# Reshaping a nanobody interface against quinol monooxygenase YgiN

The target is quinol monooxygenase YgiN from Rubritalea: MHVVATIIAKPESIDLVESELKKFIAPTLKEEGCIAYDLHRDNNNPATFVFYEEWSSKDLLDKHLQSPHLTAGLAAMDGHLESVVVLELTKY

The starting nanobody is: QLQLVESGGGLVQAGGSMRLSCAASRNIINFWPGWHRQAPGKQRELVAKILAGHTKYADSVKGRFTISRDNTKNTVYLQMNSLKVEDTAVYYCAALDIMNWRSYWGQGTQVTVSS

Predicted complex (target, then binder):
């Protein structure tokens, strides 16, 4: 299954959010069921970050969302985010 | 949709204790729950919240209030000890959905602390 996660940082927190999101990459790539985990920044909106993800199953994605590295990073970013939107996608 | 219903409020004497409960209509594992309060004539303020297993408290309640959750019962608690007259407020349960950044609120429960 494919996932697109859009994270928008507060303007004053862009560097903090970038740093925290980068920390997710290595441990997430080691997780069972992680096929792809790619972080991007919108070239026209420096506060906007996007993950392109692929997971082998919904259950393993749900396990990732409860992982220590993800939950610790989300807690570290508390008060620094404008929004988070996670889309779980079916490819046509 | 998430519905939150608070209970446990009422009248208590200063120095006393009270426990608030918040029943959620569904599983809240992907939510960050919290408690807010609004005293008469004041803005609503954060009291306590849970951030993926981490807790944060307003300075005015640190050491006196404890937030907890029981995911098997879809319930959030606020234990309030050493209550002061200035703790008098309507207390609201809240939860942030970490998947879409939407907040859900209960209707509130009155806590009145008398001297």
């Amino acid at each position: 299954m494919h996932v697109v996660a859009t994270i928008i940082a507060k303007p004053e927190s862009i560097d903090l959010v970038e740093s925290e999101l980068k920390k997710f990459i290595a441990p997430t790539l080691k997780e069972e069921g992680c096929i792809a985990y790619d972080l991007h920044r919108d070239n026209n909106n420096p506060a906007t970050f996007v993950f392109y993800e692929e997971w082998s199953s919904k259950d393993l994605l749900d396990k990732h969302l409860q992982s220590p590295h993800l939950t610790a990073g989300l807690a570290a970013m508390d008060g620094h985010l404008e929004s988070v939107v996670v889309l779980e996608l079916t490819k046509y | 949709q998430l519905q939150l219903v608070e209970s446990g409020g009422g009248l208590v004497q200063a120095g006393g204790s009270m426990r608030l409960s918040c029943a959620a209509s569904r599983n809240i594992i992907n939510f960050w729950p919290g408690w807010h309060r609004q005293a008469p004539g004041k803005q609503r303020e954060l009291v306590a919240k849970i951030l993926a297993g981490h807790t944060k408290y307003a300075d005015s309640v640190k050491g006196r209030f404890t937030i907890s959750r029981d995911n098997t019962k879809n319930t959030v608690y606020l234990q309030m000890n050493s209550l002061k007259v200035e703790d008098t407020a309507v207390y609201y349960c809240a939860a942030l959905d970490i998947m879409n950044w939407r907040s859900y609120w209960g209707q509130g429960t009155q806590v009145t602390v008398s001297s």

The target site combines a helical surface, including Asp62, Leu65, Gln66, Thr71, Leu74 and Ala75, with Asp78 in a loop and Val84, Val86 and Glu88 on a strand. Numbering is sequential along each chain and follows no antibody scheme. Nothing here is measured: structures and binding outcomes are all computed.

Each variant is built on the best design so far, called the working design.

## 1. I29Q+W101H

Binder Ile29 in CDR1 rests against target Gln66, while Trp101 in CDR3 covers target Leu81, Ser83 and Val84. Predicted binding shows a large loss relative to the starting design.

No reliable pose emerges. Both replacements remove hydrophobic surface, and either could be responsible.

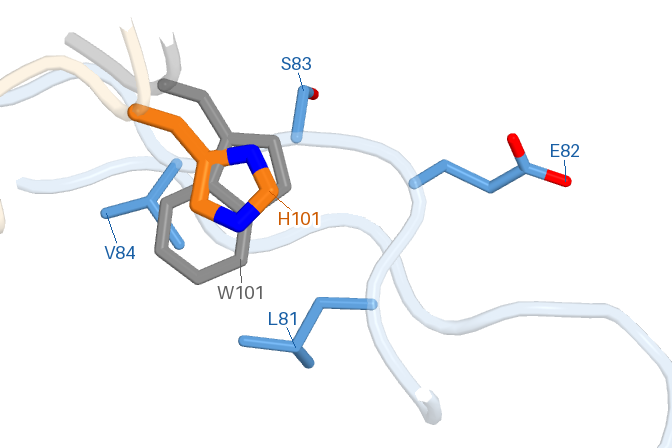
W101H beside target Leu81, Ser83 and Val84, with the old side chain gray, the new one orange and target residues blue. In every panel, a dashed line is a polar contact in that particular model; the discussion ignores those that don't recur across predictions.

## 2. M99R

Met99 in CDR3 touches target Leu65 and Val86, and its backbone hydrogen-bonds to that of Val86. The binder bearing M99R is predicted to stick about as well as the working design.

Arginine keeps the backbone bond, which may explain the tolerance, but sits near the like charge of target Lys58.

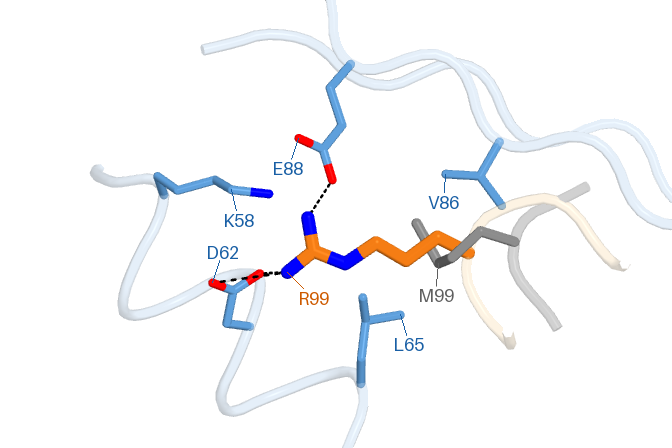
M99R near target Lys58, Leu65 and Val86.

## 3. K56F

Lys56 in CDR2 forms a salt bridge with target Asp78. Were the binder to take on K56F, the expected result would be a loss of binding.

Phenylalanine finds no lasting partner, and binder His54 leaves target Ala75. The missing charge pair is the likely cost.

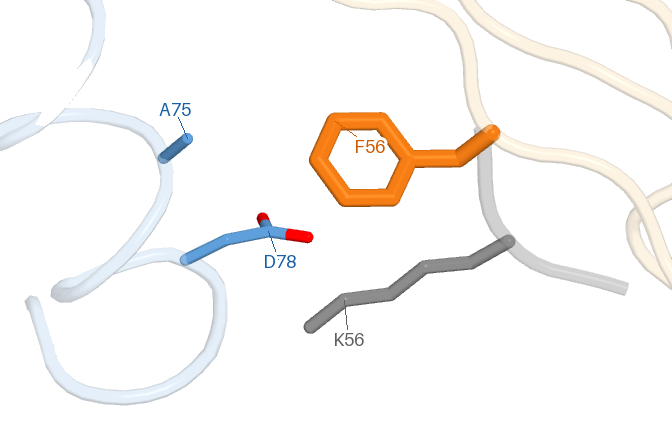
K56F near target Ala75 and Asp78.

## 4. W32K

Trp32 in CDR1 lies against target Leu74. Once W32K is made, the modelled interaction is severely undermined.

The binder cannot be placed with confidence. A flexible, charged lysine is probably poor cover for a leucine that had a broad ring over it.

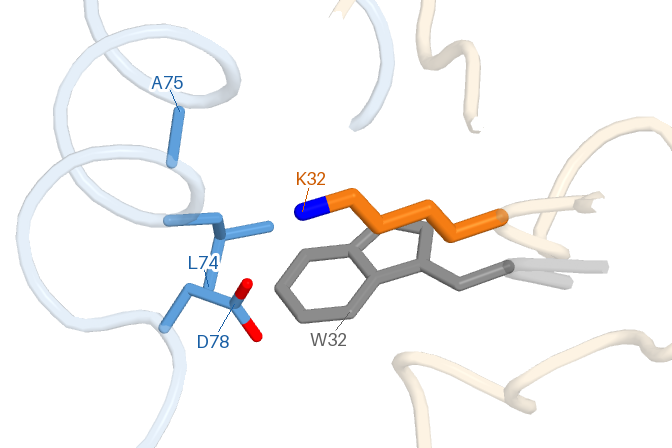
W32K near target Leu74, Ala75 and Asp78.

## 5. N30F

Asn30 in CDR1 hydrogen-bonds to target Gln66. Against the working design, N30F wins on predicted affinity and is carried forward.

The ring spreads across target Asp62, Leu65 and Gln66. Burying this stretch of helix seems worth more than a hydrogen bond for which water can compete.

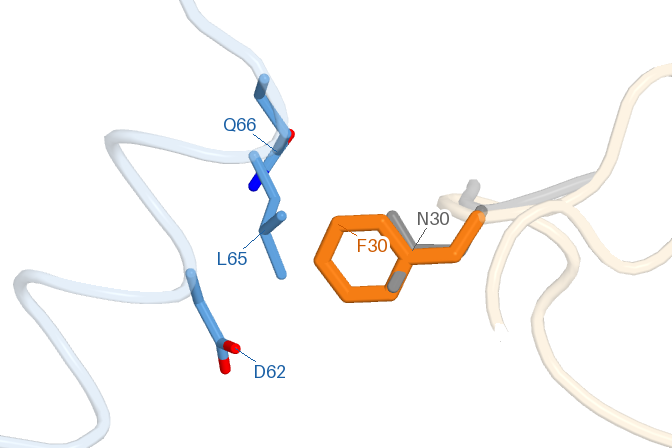
N30F near target Asp62, Leu65 and Gln66.

## 6. M99R

With Phe30 in place, binder Met99 still contacts target Leu65 and Val86. Under M99R, computed binding is essentially unaffected.

Arginine touches target Leu65 but loses the backbone bond to Val86. Binder Trp32 and Trp101 gain contact with target Thr71 and Leu74, respectively, which may compensate.

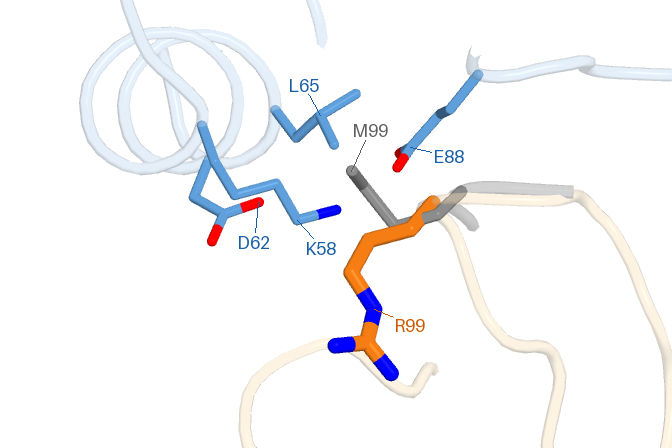
M99R near target Lys58, Asp62 and Leu65, with the old binder laid onto the new pose.

## 7. I98F+M99R

In CDR3, Ile98 grazes target Leu74 and Val84, and Met99 meets target Leu65 and Val86. The binding prediction for this pair is rough parity with the working design.

Phe98 settles against target Leu74, while Arg99 holds target Val86 but approaches Lys58. Since M99R alone is neutral, the larger ring apparently adds little.

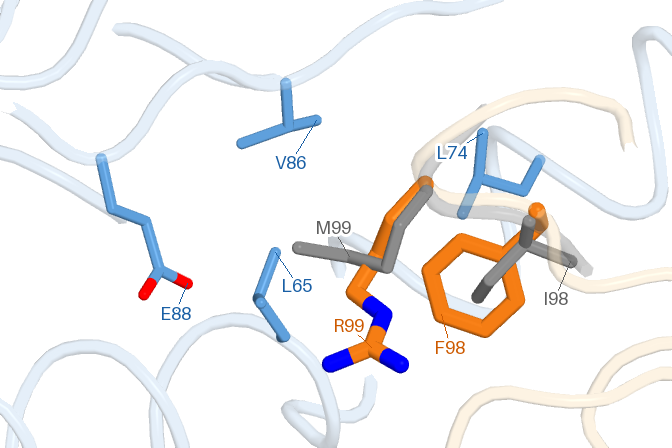
I98F+M99R near target Leu65, Leu74 and Val86.

## 8. L51F+N100T

Leu51 in CDR2 leans on target Asp78, and Asn100 in CDR3 brushes target Val84 and Val85. The binder bearing both replacements is predicted to stick far worse than the working design.

Phe51 adds contact with target Ala75, and Thr100 keeps the same light touch, so the contacts do not explain the loss.

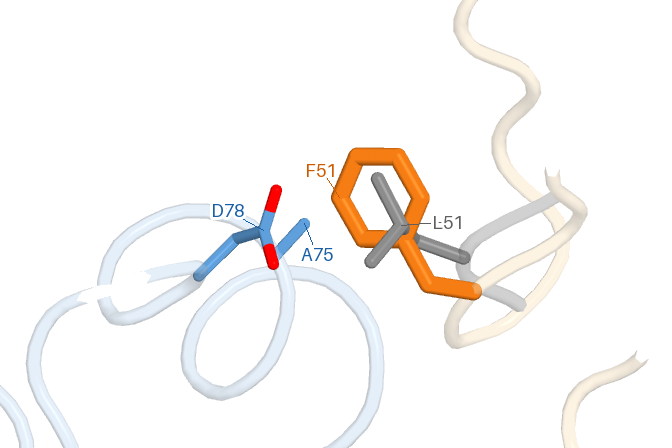
L51F near target Ala75 and Asp78.

## 9. F30N+W101F

Binder Phe30 covers target Asp62, Leu65 and Gln66. Binder Trp101 lies on target Leu81, Ser83 and Val84, with a backbone bond to the last. Were both replacements made, a large loss of binding would be expected.

No dependable pose is found. This variant differs from the starting nanobody only by W101F, suggesting that a smaller ring cannot stand in for tryptophan.

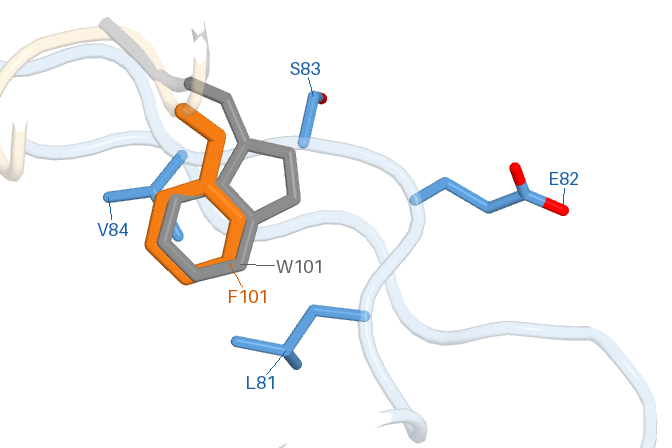
W101F near target Leu81, Ser83 and Val84.

## 10. F30N+N100T

Binder Phe30 sits on the target helix around Leu65, while Asn100 skims target Val84 and Val85. With both replaced, the predicted interaction is greatly weakened.

Asn30 hardly reaches the helix, and Thr100 stays peripheral. Losing the ring probably matters, though N100T may contribute.

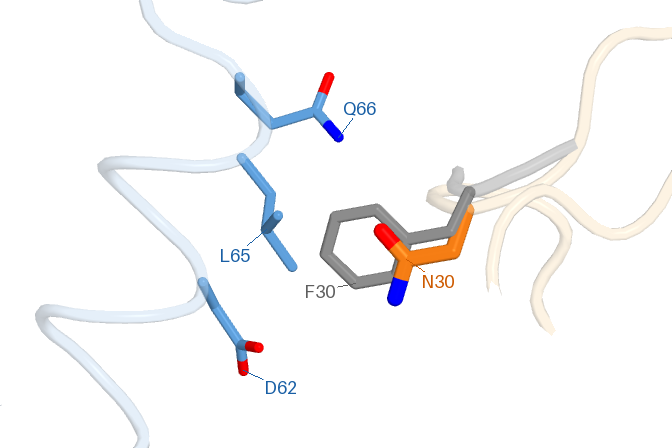
F30N near target Asp62, Leu65 and Gln66.

## 11. A52L+M99W

Ala52 in CDR2 touches target Thr71, and binder Met99 touches target Leu65 and Val86. Against the working design, this variant loses heavily on computed affinity.

Leu52 adds target Gln66, and Trp99 adds target Leu61 and Glu88. However, binder Leu51 leaves target Asp78, and Trp101 loses its backbone bond to target Val84. The added bulk may displace its neighbours.

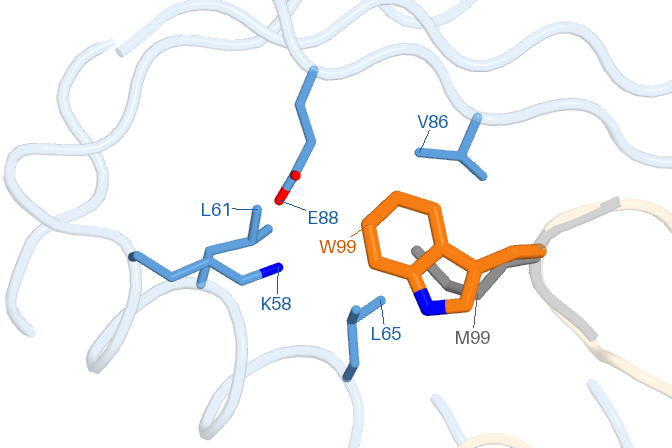
M99W near target Leu61, Leu65, Val86 and Glu88.

## 12. L51V+K56Y

Binder Leu51 and Lys56 both engage target Asp78, through packing and a salt bridge respectively. Under L51V+K56Y, predicted binding is far worse.

The pose becomes uncertain. Removing the lysine's charge plausibly hurts, as in variant 3, and the shorter valine may compound it.

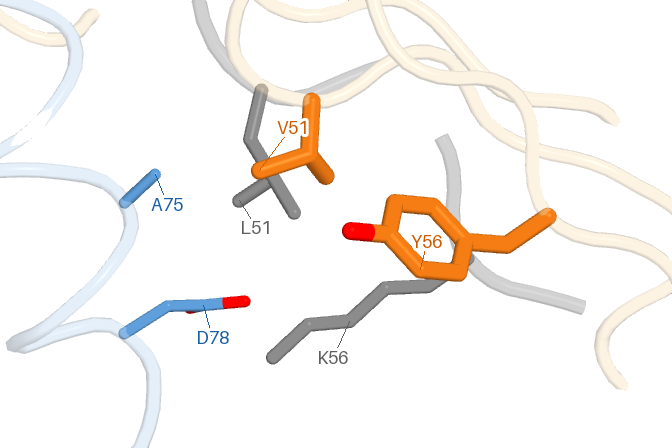
L51V+K56Y near target Ala75 and Asp78.

## 13. L96I+M99R

Leu96 in CDR3 has no persistent target partner, while Met99 contacts target Leu65 and Val86. Modelled binding shows a large gain over the working design, and both replacements are kept.

Ile96 also stays off the target, and Arg99 rests on target Leu65. Binder Trp32 gains target Ala75 and Asp78, while Trp101 releases target Leu81 and Ser83. Variant 6 differs only in lacking L96I, so that replacement makes the difference, at least alongside Arg99. Its beta-branched side chain may reposition CDR3 from within.

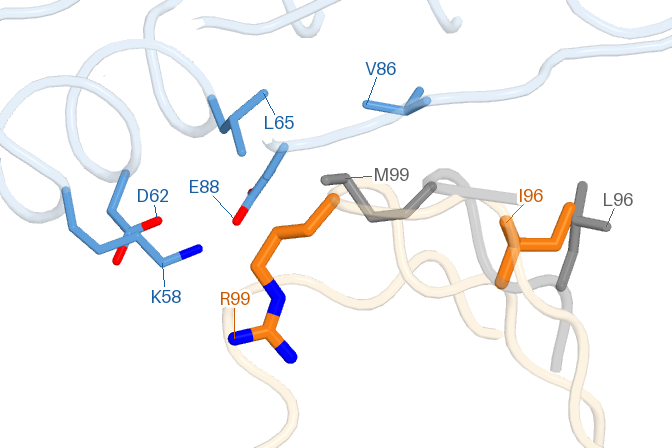
L96I+M99R with target Asp62, Leu65 and Val86.

## 14. N100D

Binder Asn100 now just brushes target Val86. The binder bearing N100D is expected to stick about as well as the working design, which stays unchanged.

Aspartate makes the same glancing contact, presumably leaving its charge in water.

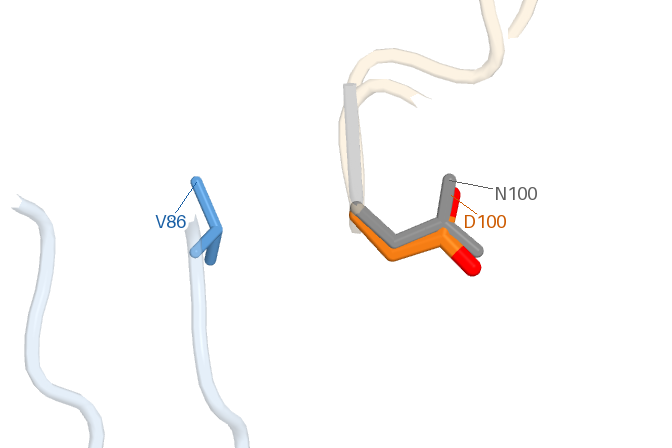
N100D near target Val86.

## 15. I98F+S103D

In CDR3, Ile98 now nestles against target Leu65 and Leu74, while Ser103 has no regular target contact. Adopting this pair would bring a predicted loss of binding.

Phe98 keeps target Leu74 but loses Leu65, and binder Trp101 slips off Leu74. Asp103 finds no partner. The ring, tolerated in variant 7, may fit the adjusted loop less well, or the new charge may be responsible.

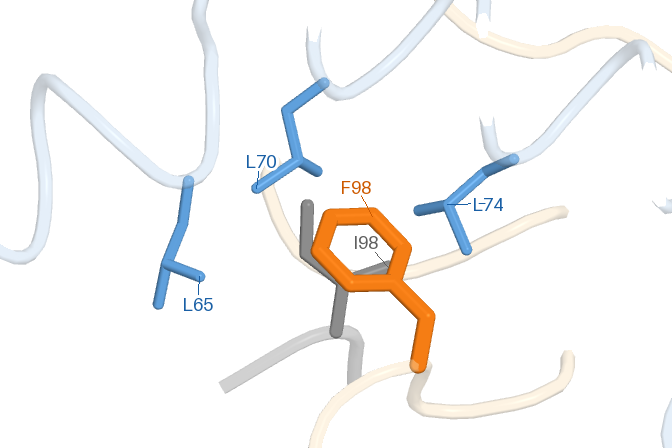
I98F near target Leu65, Leu70 and Leu74.

## 16. F30N+P33A

In CDR1, Phe30 covers target Asp62, Leu65 and Gln66, while Pro33 makes no lasting contact. Once both are replaced, the computed interaction is sharply undermined.

Asn30 only skims that patch, and binder Trp32 loses target Leu74. A new salt bridge from binder Arg99 to target Asp62 is apparently insufficient. Removing proline may also loosen the loop.

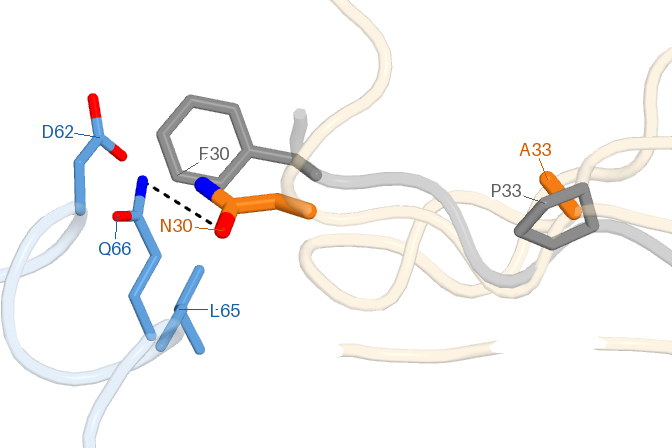
F30N+P33A with target Asp62, Leu65 and Gln66.

## 17. K49N+G53D

In CDR2, Lys49 lies against target Asp78 and forms a salt bridge with it, while Gly53 has no stable partner. This variant beats the working design on predicted affinity, and both replacements are carried forward.

Asn49 hydrogen-bonds to target Asp78, and Asp53 stays unengaged. With binder Lys56 already supplying a countercharge, a neutral donor may be cheaper to bury. Alternatively, replacing glycine may steady the loop.

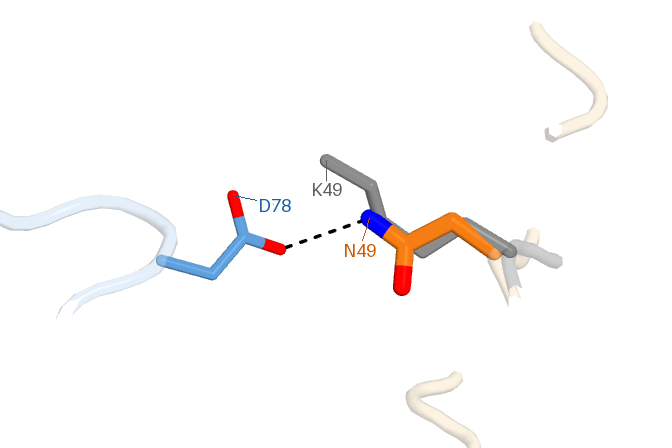
K49N near target Asp78.

## 18. F30N+P33A

Binder Phe30 still spans target Asp62, Leu65 and Gln66, and Pro33 remains off the target. Under this pair, modelled binding is far worse.

Asn30 recovers its hydrogen bond to target Gln66, which again seems a poor substitute for the ring. The share due to P33A is unknown.

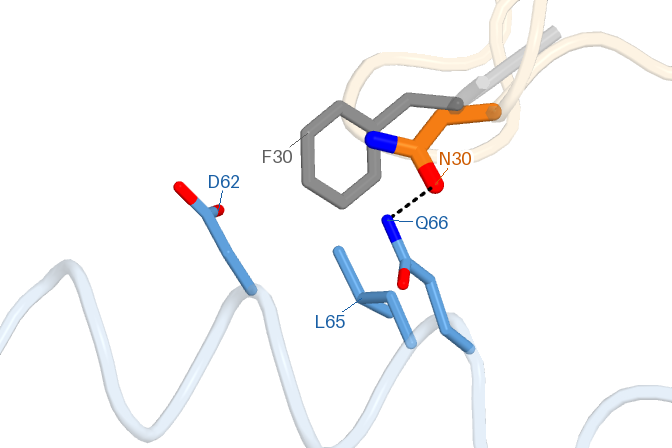
F30N near target Asp62, Leu65 and Gln66.

## 19. N49M+W101V

Binder Asn49 hydrogen-bonds to target Asp78, and Trp101 contacts target Leu74 and Val84. The binding prediction is a large loss relative to the working design.

No trustworthy pose results. Methionine cannot donate that hydrogen bond and valine lacks tryptophan's reach, so both could contribute.

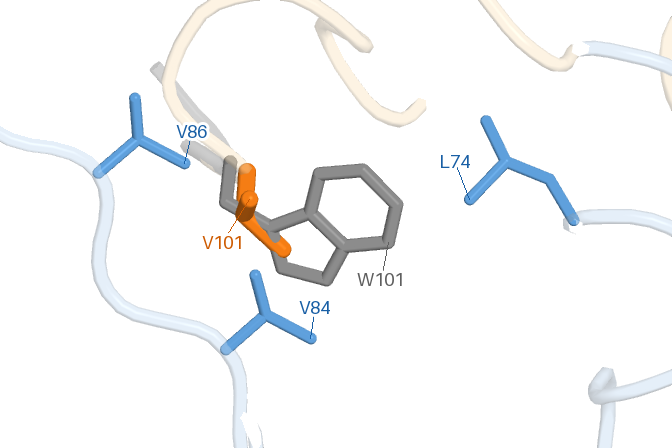
W101V near target Leu74, Val84 and Val86, with the variant laid onto the earlier design's pose.

## The final design and what this target wants

The best design overall comes from variant 17 and carries N30F+K49N+G53D+L96I+M99R: QLQLVESGGGLVQAGGSMRLSCAASRNIIFFWPGWHRQAPGKQRELVANILADHTKYADSVKGRFTISRDNTKNTVYLQMNSLKVEDTAVYYCAAIDIRNWRSYWGQGTQVTVSS

It is predicted to bind far better than the start, with a confidently modelled interface.

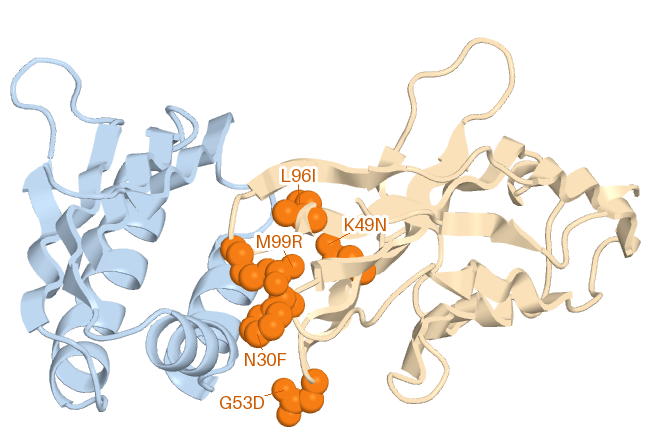
The final complex, with the target pale blue, the binder pale orange and side chains that differ from the start as orange spheres.

The predictions favor broad hydrophobic cover from the binder: Phe30 over target Asp62, Leu65 and Gln66, Trp32 over target Leu74 and Ala75, and Trp101 across target Leu74 and Val84. Binder Ile98 spans target Leu65 and Leu74, and enlarging it shows no benefit.

At target Asp78, they favor a positive charge at binder position 56 and a hydrogen-bond donor at 49, where asparagine is tested only together with Asp53. Binder position 99 accepts methionine or arginine, and position 100 asparagine or aspartate. Ile96 appears to help indirectly, so residues behind the interface deserve attention too.

The predictions argue against shrinking the binder's aromatic anchors, putting lysine at 32 or trading Lys56 for a ring. Extra bulk at binder positions 51, 52 and 99 also looks risky even when it adds contacts, although that evidence comes only from paired replacements.